The target is a nuclear transport factor 2 family protein from unclassified Roseateles.

Target sequence: MMAQDRSPSLLELLRQQEQALHEPGVRRDGTALRCLLHAEFTEIGRSGRRYDLQQMLSLLLSEEPDGAPTPPRIHAQDFELQVLAPDLALLLYRSAHIDAQKQVHRHSRRSSLWQHVGQVWQMRFHQGTACDTFDLIHIA

Starting minibinder: MIKRYPESASRFGKKGGVYFLLIYNLDTDEVTPSIWKDVDGELRPLTEPVEVPAEEVEKYYPEALKELREKAREELERLRKQ

Predicted starting complex, target first:
């Protein structure tokens, strides 16, 4: 690679990886998920339900359509990063779902703990909490 | 205050004995590749994430990049106002 050698900021990198996990192609691929999720991953969902890595994999892979409706798009904005240690970062943001009728629902504040493992960052923890509605960022 | 982020899209796949995740930035035409190899059931990263011009990634993953550019442009056009 002989082009200008630039590393993205950690915020930019982790935002990109977070949003890759929102894409259906990544969410339906167990190998992709294992590349981005730490082996000891834990999530607490909006309902308060707790998932480990295997439970999360089972949940996400079962979203594949066998007659299931088109999944909503996940919108995310207001990303903020707190570097807690050289190998540990907390990513905060707000999300919502946009359905096929362009209606916005499931407004949430999200927190993800990302851990540096070897040469990459993997998500170690995620929690979503319902929040008040907010104005969505529009693409110019 | 509303903050705008670059449009991006990702593509995960396998080629040449490795797994790849390409994250494409439509605004800059740059890609952040992440490469792993499966060694006895353990995914080992081979690269640090570095944003590079899409042309450099095209040499190794031309089909994936073509799909990724198309995906990113289609998504951007769908999100723009009418």
């Amino acid at each position: 690679m002989m082009a200008q050698d630039r590393s993205p900021s950690l915020l930019e990198l982790l935002r990109q990886q977070e949003q890759a996990l929102h894409e259906p192609g990544v969410r339906r691929d167990g190998t992709a998920l294992r590349c981005l999720l730490h082996a000891e991953f834990t999530e607490i969902g909006r309902s308060g339900r707790r998932y480990d890595l295997q439970q999360m994999l089972s949940l996400l892979l079962s979203e594949e359509p066998d007659g299931a409706p088109t999944p909503p798009r996940i919108h995310a904005q207001d990303f903020e990063l707190q570097v807690l240690a050289p190998d540990l970062a907390l990513l905060l943001y707000r999300s919502a779902h946009i359905d096929a009728q362009k209606q916005v629902h499931r407004h949430s504040r999200r927190s993800s703990l990302w851990q540096h493992v070897g040469q990459v960052w993997q998500m170690r923890f995620h929690q979503g909490t319902a929040c008040d509605t907010f104005d969505l960022i529009h693409i110019a | 205050m509303i903050k705008r982020y670059p449009e991006s899209a990702s593509r995960f796949g396998k080629k040449g004995g490795v797994y790849f995740l390409l994250i494409y930035n439509l605004d800059t035409d740059e890609v952040t590749p992440s490469i792993w190899k499966d060694v006895d059931g353990e995914l080992r990263p081979l690269t640090e994430p570095v944003e590079v011009p899409a042309e450099e990634v095209e040499k190794y993953y031309p089909e994936a990049l073509k799909e990724l550019r198309e995906k990113a442009r289609e998504e951007l056009e769908r999100l723009r106002k009418q």

All structures and binding outcomes here are predicted rather than measured.

## Design 1

In silico, the Arg4→Leu/Tyr19→Phe/Ile23→Val variant's affinity falls far below the starting binder's, and no reliable complex emerges. Originally, the binder's second strand sets Tyr19 against target Thr31 and Ile23 against target Gln16 and Gln17, while loop residue Arg4 only grazes the target's tail. Trimming the strand residues may weaken that packing, but the swaps aren't tested separately.

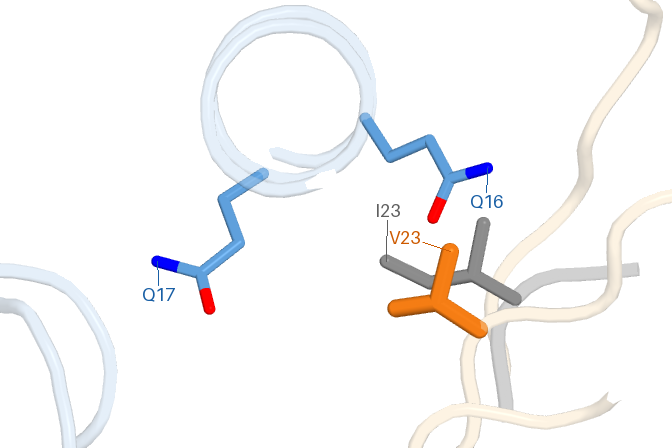
Ile23→Val beside target Gln16 and Gln17, with the old side chain gray, the new one orange and target residues blue. Here and below, any dashes link polar atoms that lie close in one sampled model; the text goes by what most predictions agree on, which may be fewer bonds.

## Design 2

Re: Leu46→Phe, the binder is predicted to hold the target more loosely. Either loop residue merely brushes target Gln119. Binder Thr47 gains a backbone hydrogen bond to that glutamine, but binder Leu43 and Leu76 lose their packing on target Thr31 and Ile139, respectively. The ring may shift the fit without adding useful contact itself.

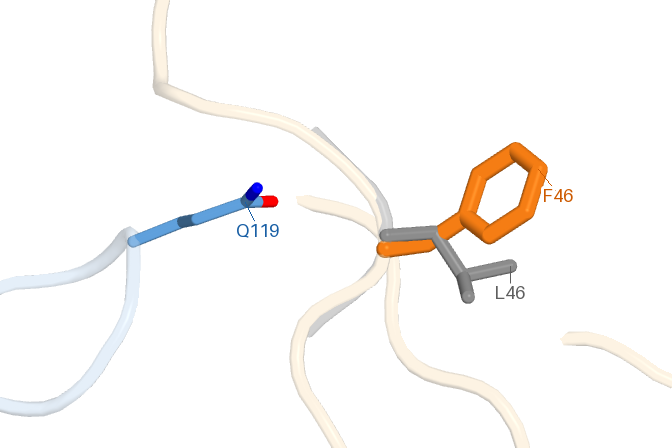
Leu46→Phe near target Gln119.

## Design 3

For this binder, Thr47→Gly/Glu51→Gln helps predicted binding, and it becomes the working design. Both positions lie in a loop. Gly47 makes a backbone hydrogen bond to target Gln119, which threonine only skimmed. Gln51 keeps the backbone pairing with target Arg6 and the packing against target Pro8, while removing a negative charge near target Glu12. Either glycine's flexibility or reduced repulsion could explain the gain.

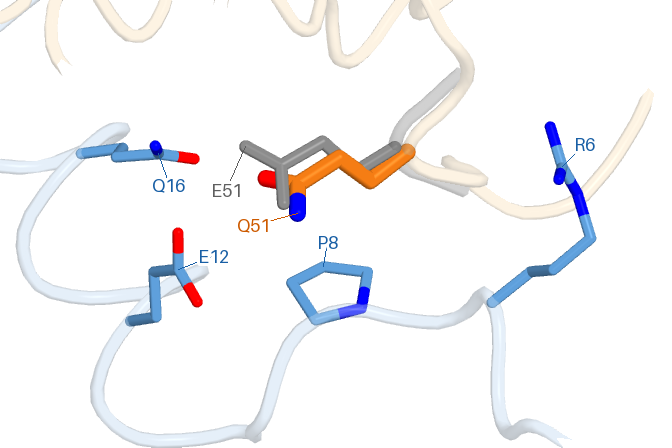
Glu51→Gln among target Arg6, Pro8, Glu12 and Gln16.

## Design 4

Computed affinity drops sharply with Arg4→His/Ser8→Leu, and the binder can't be placed with confidence. In the working design, Arg4 lightly touches target Ile137, His138 and Ile139, and Ser8, on the first strand, just reaches target Arg15, Gln19 and Glu23. Such faint contacts don't reveal which swap is responsible.

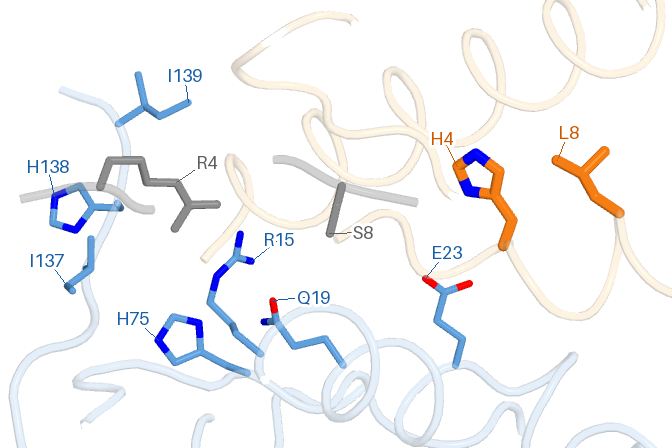
Arg4→His/Ser8→Leu laid onto the earlier pose, near target Arg15, Gln19, Glu23 and Ile137 through Ile139.

## Design 5

With Ser8→Leu alone, the binder is expected to bind far more loosely, again without a dependable pose. This swap is therefore enough to account for the previous loss. A likely reason is that a small hydroxyl suits the polar patch of target Arg15, Gln19 and Glu23 better than a bulky hydrocarbon does.

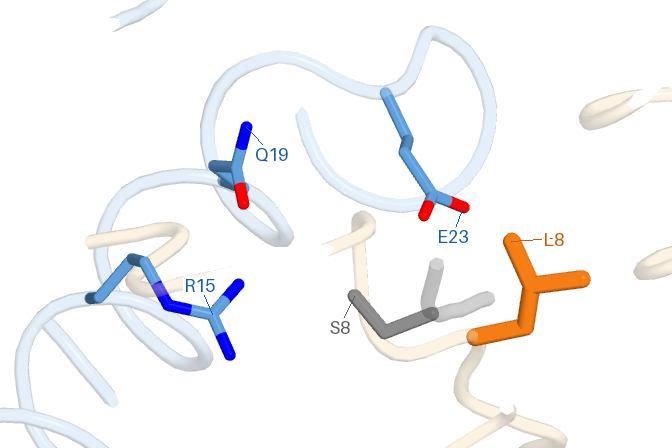
Ser8→Leu overlaid on the earlier pose, beside target Arg15, Gln19 and Glu23.

## Design 6

Pro49→Ala strongly hinders modelled binding. The loop proline rests against target Leu13, which alanine hardly reaches. Binder Val50 and Gln51 also lose their packing and backbone pairing, respectively, with target Arg6, and binder Tyr5 comes off target Gln77. Proline probably both supplies a hydrophobic contact and holds the neighboring backbone in shape.

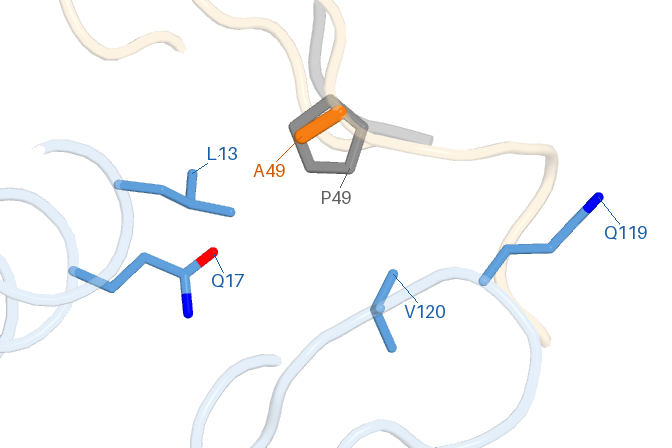
Pro49→Ala with target Leu13, Gln17, Gln119 and Val120.

## Design 7

In silico, the Phe12→Val/Ile23→Thr/Gly41→Trp variant's affinity declines steeply, leaving no convincing complex. Phe12, on the binder's first strand, normally covers target Asp29, Thr31, Ala32 and Cys35, a patch valine is probably too small to span. Threonine offers less hydrocarbon to target Gln16 and Gln17, and tryptophan replaces a flexible loop glycine near target Arg34. Any of these could contribute.

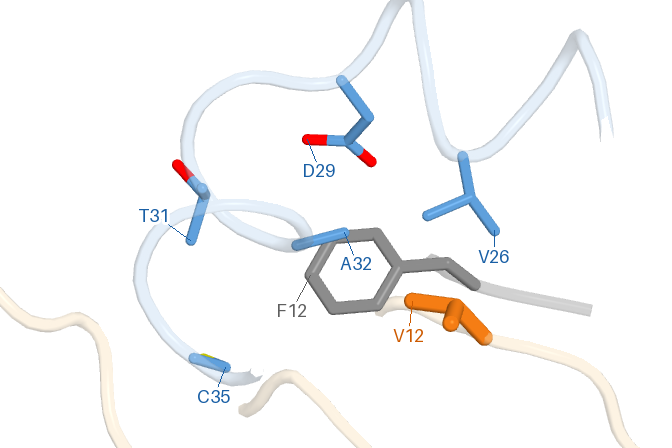
Phe12→Val facing target Val26, Asp29, Thr31, Ala32 and Cys35.

## Design 8

As for Glu48→Asp, the prediction is much looser binding, with no trustworthy pose. Glu48, in the binder's loop, lies against target Gln119. Aspartate keeps the charge but is one methylene shorter, so reach or backbone preference seems to matter here, although this contact alone hardly explains so large a loss.

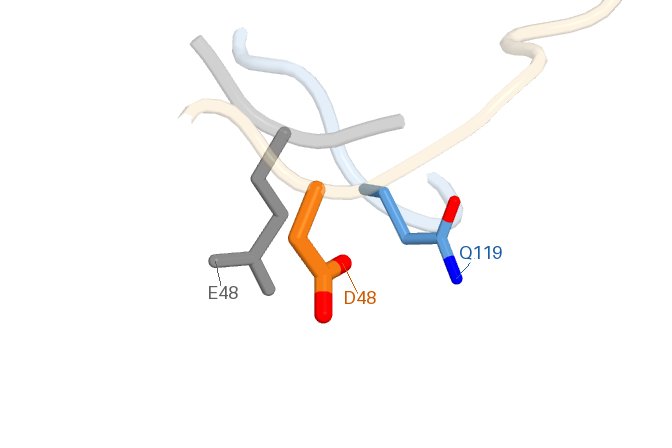
Glu48→Asp next to target Gln119.

## Design 9

For this binder, Gln51→His hinders predicted binding. Histidine retains the backbone pairing with target Arg6 and the contact with Pro8, and adds packing on Arg6 and a hydrogen bond to target Glu12. Farther away, binder Leu43 loses its packing on target Arg34. The local contacts look favorable and don't explain the decline.

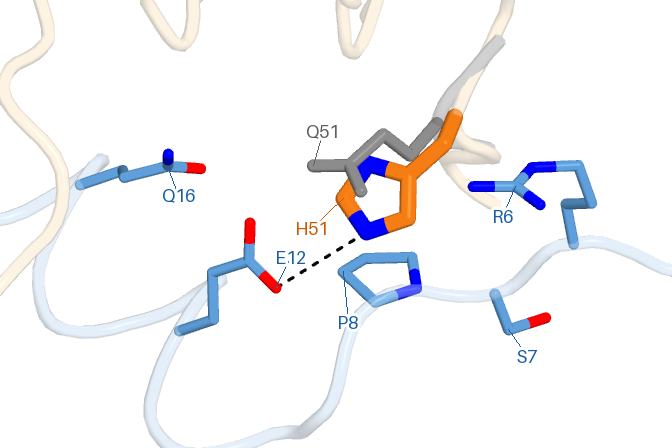
Gln51→His among target Arg6, Pro8 and Glu12.

## Design 10

Modelled affinity for Pro6→Ile/Ser10→Lys/Leu43→Ile is far below the working design's, and the binder's placement becomes uncertain. Ser10, on the first strand, had nestled against target Ala20 and hydrogen-bonded to target Glu23 through backbone and side chain. Lysine may be too long there despite its complementary charge. However, the other swaps alter a loop near target Arg15 and a fourth-strand contact with target Thr31, Arg34 and Cys35.

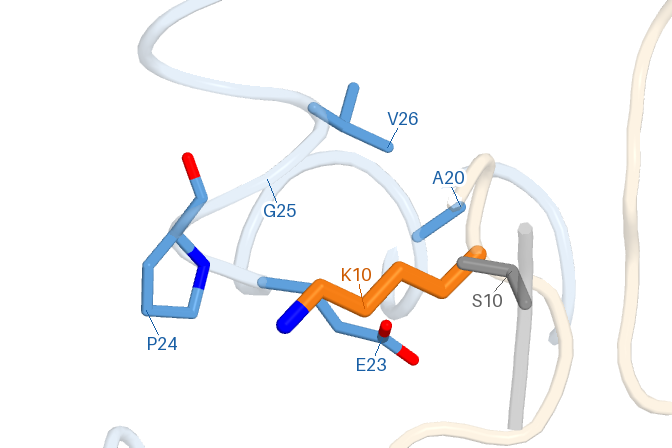
Ser10→Lys laid onto the earlier pose, near target Ala20, Glu23 and Val26.

## Design 11

Re: Arg4→His/Glu7→Asp/Ile35→Phe, the binder is predicted to bind more tightly, and all three swaps carry forward. His4 gives up arginine's faint contact with the target's tail, Asp7 in the same loop now grazes target Ile139, and position 35, on the third strand, makes no consistent contact before or after. Binder Gln51 gains a hydrogen bond to target Glu12, while binder Tyr5 loses one to the backbone of target Asp78. The benefit may be indirect, and no single swap can claim it.

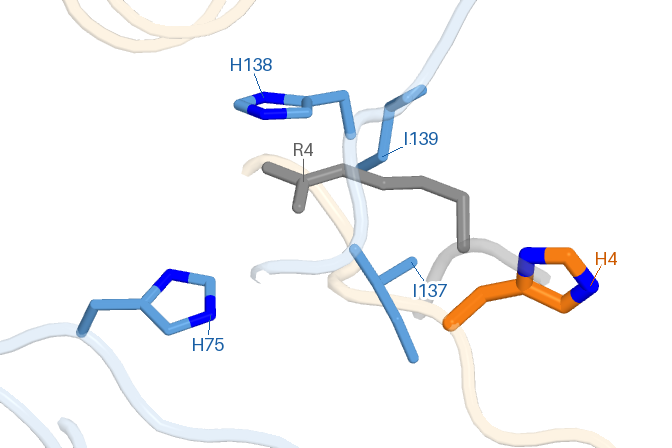
Arg4→His with target His75, Ile137, His138 and Ile139.

## Design 12

Ser10→Asp/Leu43→Lys/Glu75→Tyr severely hinders computed binding, and no credible pose remains. Aspartate would put a negative charge beside target Glu23, serine's hydrogen-bond partner. Lysine would bring a positive one to where leucine meets target Thr31 and Arg34. On the binder's second helix, tyrosine cannot keep Glu75's salt bridge to target Arg73. Each is a plausible electrostatic penalty.

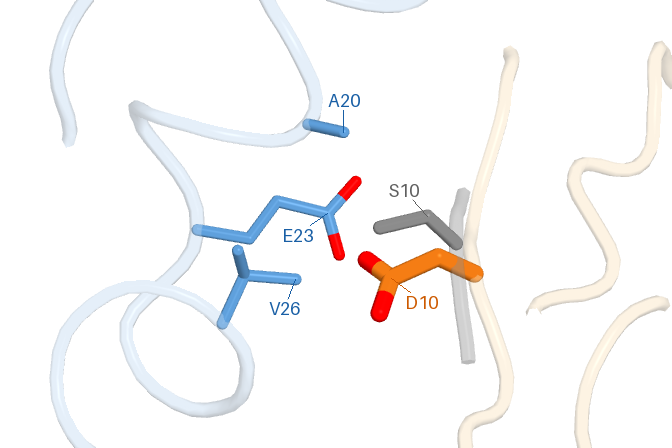
Ser10→Asp overlaid on the earlier pose, beside target Ala20, Glu23 and Val26.

## Design 13

In silico, the Asp7→Phe/Trp36→Val variant's affinity plunges, with no well-defined complex. Trp36, on the binder's third strand, had leaned on target Cys35, whereas Asp7 only skimmed target Ile139. Losing the broad indole surface is a reasonable suspect, but the new aromatic ring in the loop could also matter.

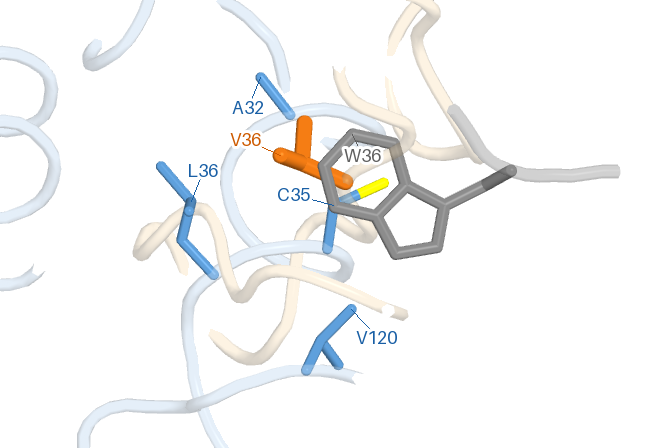
Trp36→Val laid onto the earlier pose, facing target Ala32, Cys35, Leu36 and Val120.

## Design 14

With Tyr5→Trp/Ser10→Tyr, expected binding is far looser. Binder position 5 just trades a glancing contact with target Ile139 for one with Arg15. Tyr10 lies against target Glu23 but lacks serine's hydrogen bonds to it and its packing on target Ala20. Binder Lys71 loses its salt bridge to that glutamate, and binder Ile23 and Leu76 come off target Gln17 and Ile139. The added bulk may pry the surfaces apart.

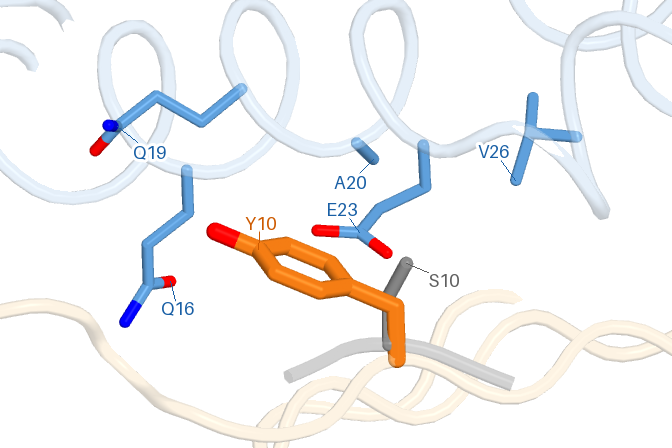
Ser10→Tyr among target Gln16, Gln19, Ala20, Glu23 and Val26.

## Design 15

For this binder, Ala64→Glu helps modelled binding and joins the working design. The position sits on the second helix, and neither residue consistently touches the target, so contacts don't explain the gain. An effect on the binder's own fold or overall charge is possible.

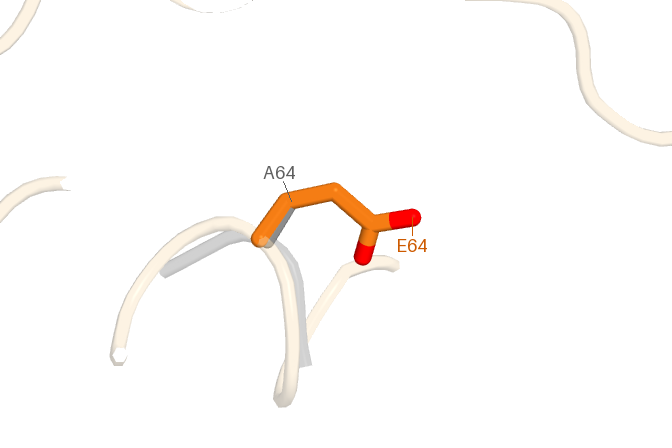
Ala64→Glu, with no target residue close enough to draw.

## Design 16

Predicted affinity declines with Leu43→Arg. Leucine sits against target Thr31 and Arg34, whereas arginine rests on target Cys35 instead. Binder Glu48 gains a hydrogen bond to target His116, but binder Arg80 loses its packing on target Ile139. A positive side chain may be unwelcome beside target Arg34, which would also fit the lysine in design 12.

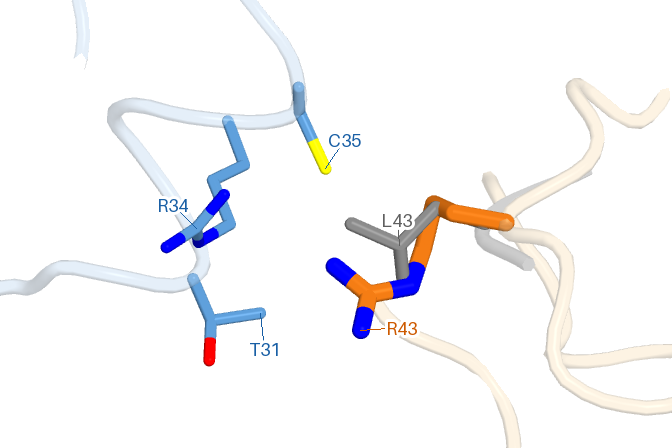
Leu43→Arg beside target Thr31, Arg34 and Cys35.

## The overall best

Design 15 comes out best, carrying Arg4→His/Glu7→Asp/Ile35→Phe/Thr47→Gly/Glu51→Gln/Ala64→Glu. It is predicted to bind far better than the start, with a confidently modelled interface in which binder Asp7 now forms a salt bridge to target Arg15.

Final sequence: MIKHYPDSASRFGKKGGVYFLLIYNLDTDEVTPSFWKDVDGELRPLGEPVQVPAEEVEKYYPEELKELREKAREELERLRKQ

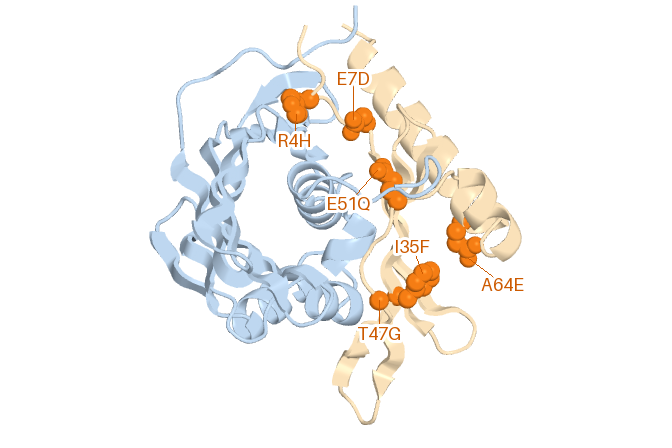
The final complex, with the target pale blue, the binder pale orange and side chains that differ from the start as orange spheres.

The predictions favor a binder whose strands lay hydrophobic side chains on the target's helices: Phe12, Tyr19, Leu21, Trp36 and Leu43 around target Thr31 through Leu36, and Ile23 against target Gln16 and Gln17. Near target Glu23, they favor small polar residues at binder positions 8 and 10. The binder loop running past target Gln119, Leu13 and Arg6 does best with Gly47, Glu48, a rigid Pro49 and a neutral Gln51. Binder Asp7, Glu30, Lys71 and Glu75 supply opposite charges to target Arg15, Arg6, Glu23 and Arg73, respectively.

The clearest things to avoid in the binder, each modelled alone, are Leu8, Asp48 and Ala49, followed by Arg43, Phe46 and His51. The predictions also disfavor replacing Ser10 or shrinking Phe12, Ile23 or Trp36, though that evidence comes only from combined swaps.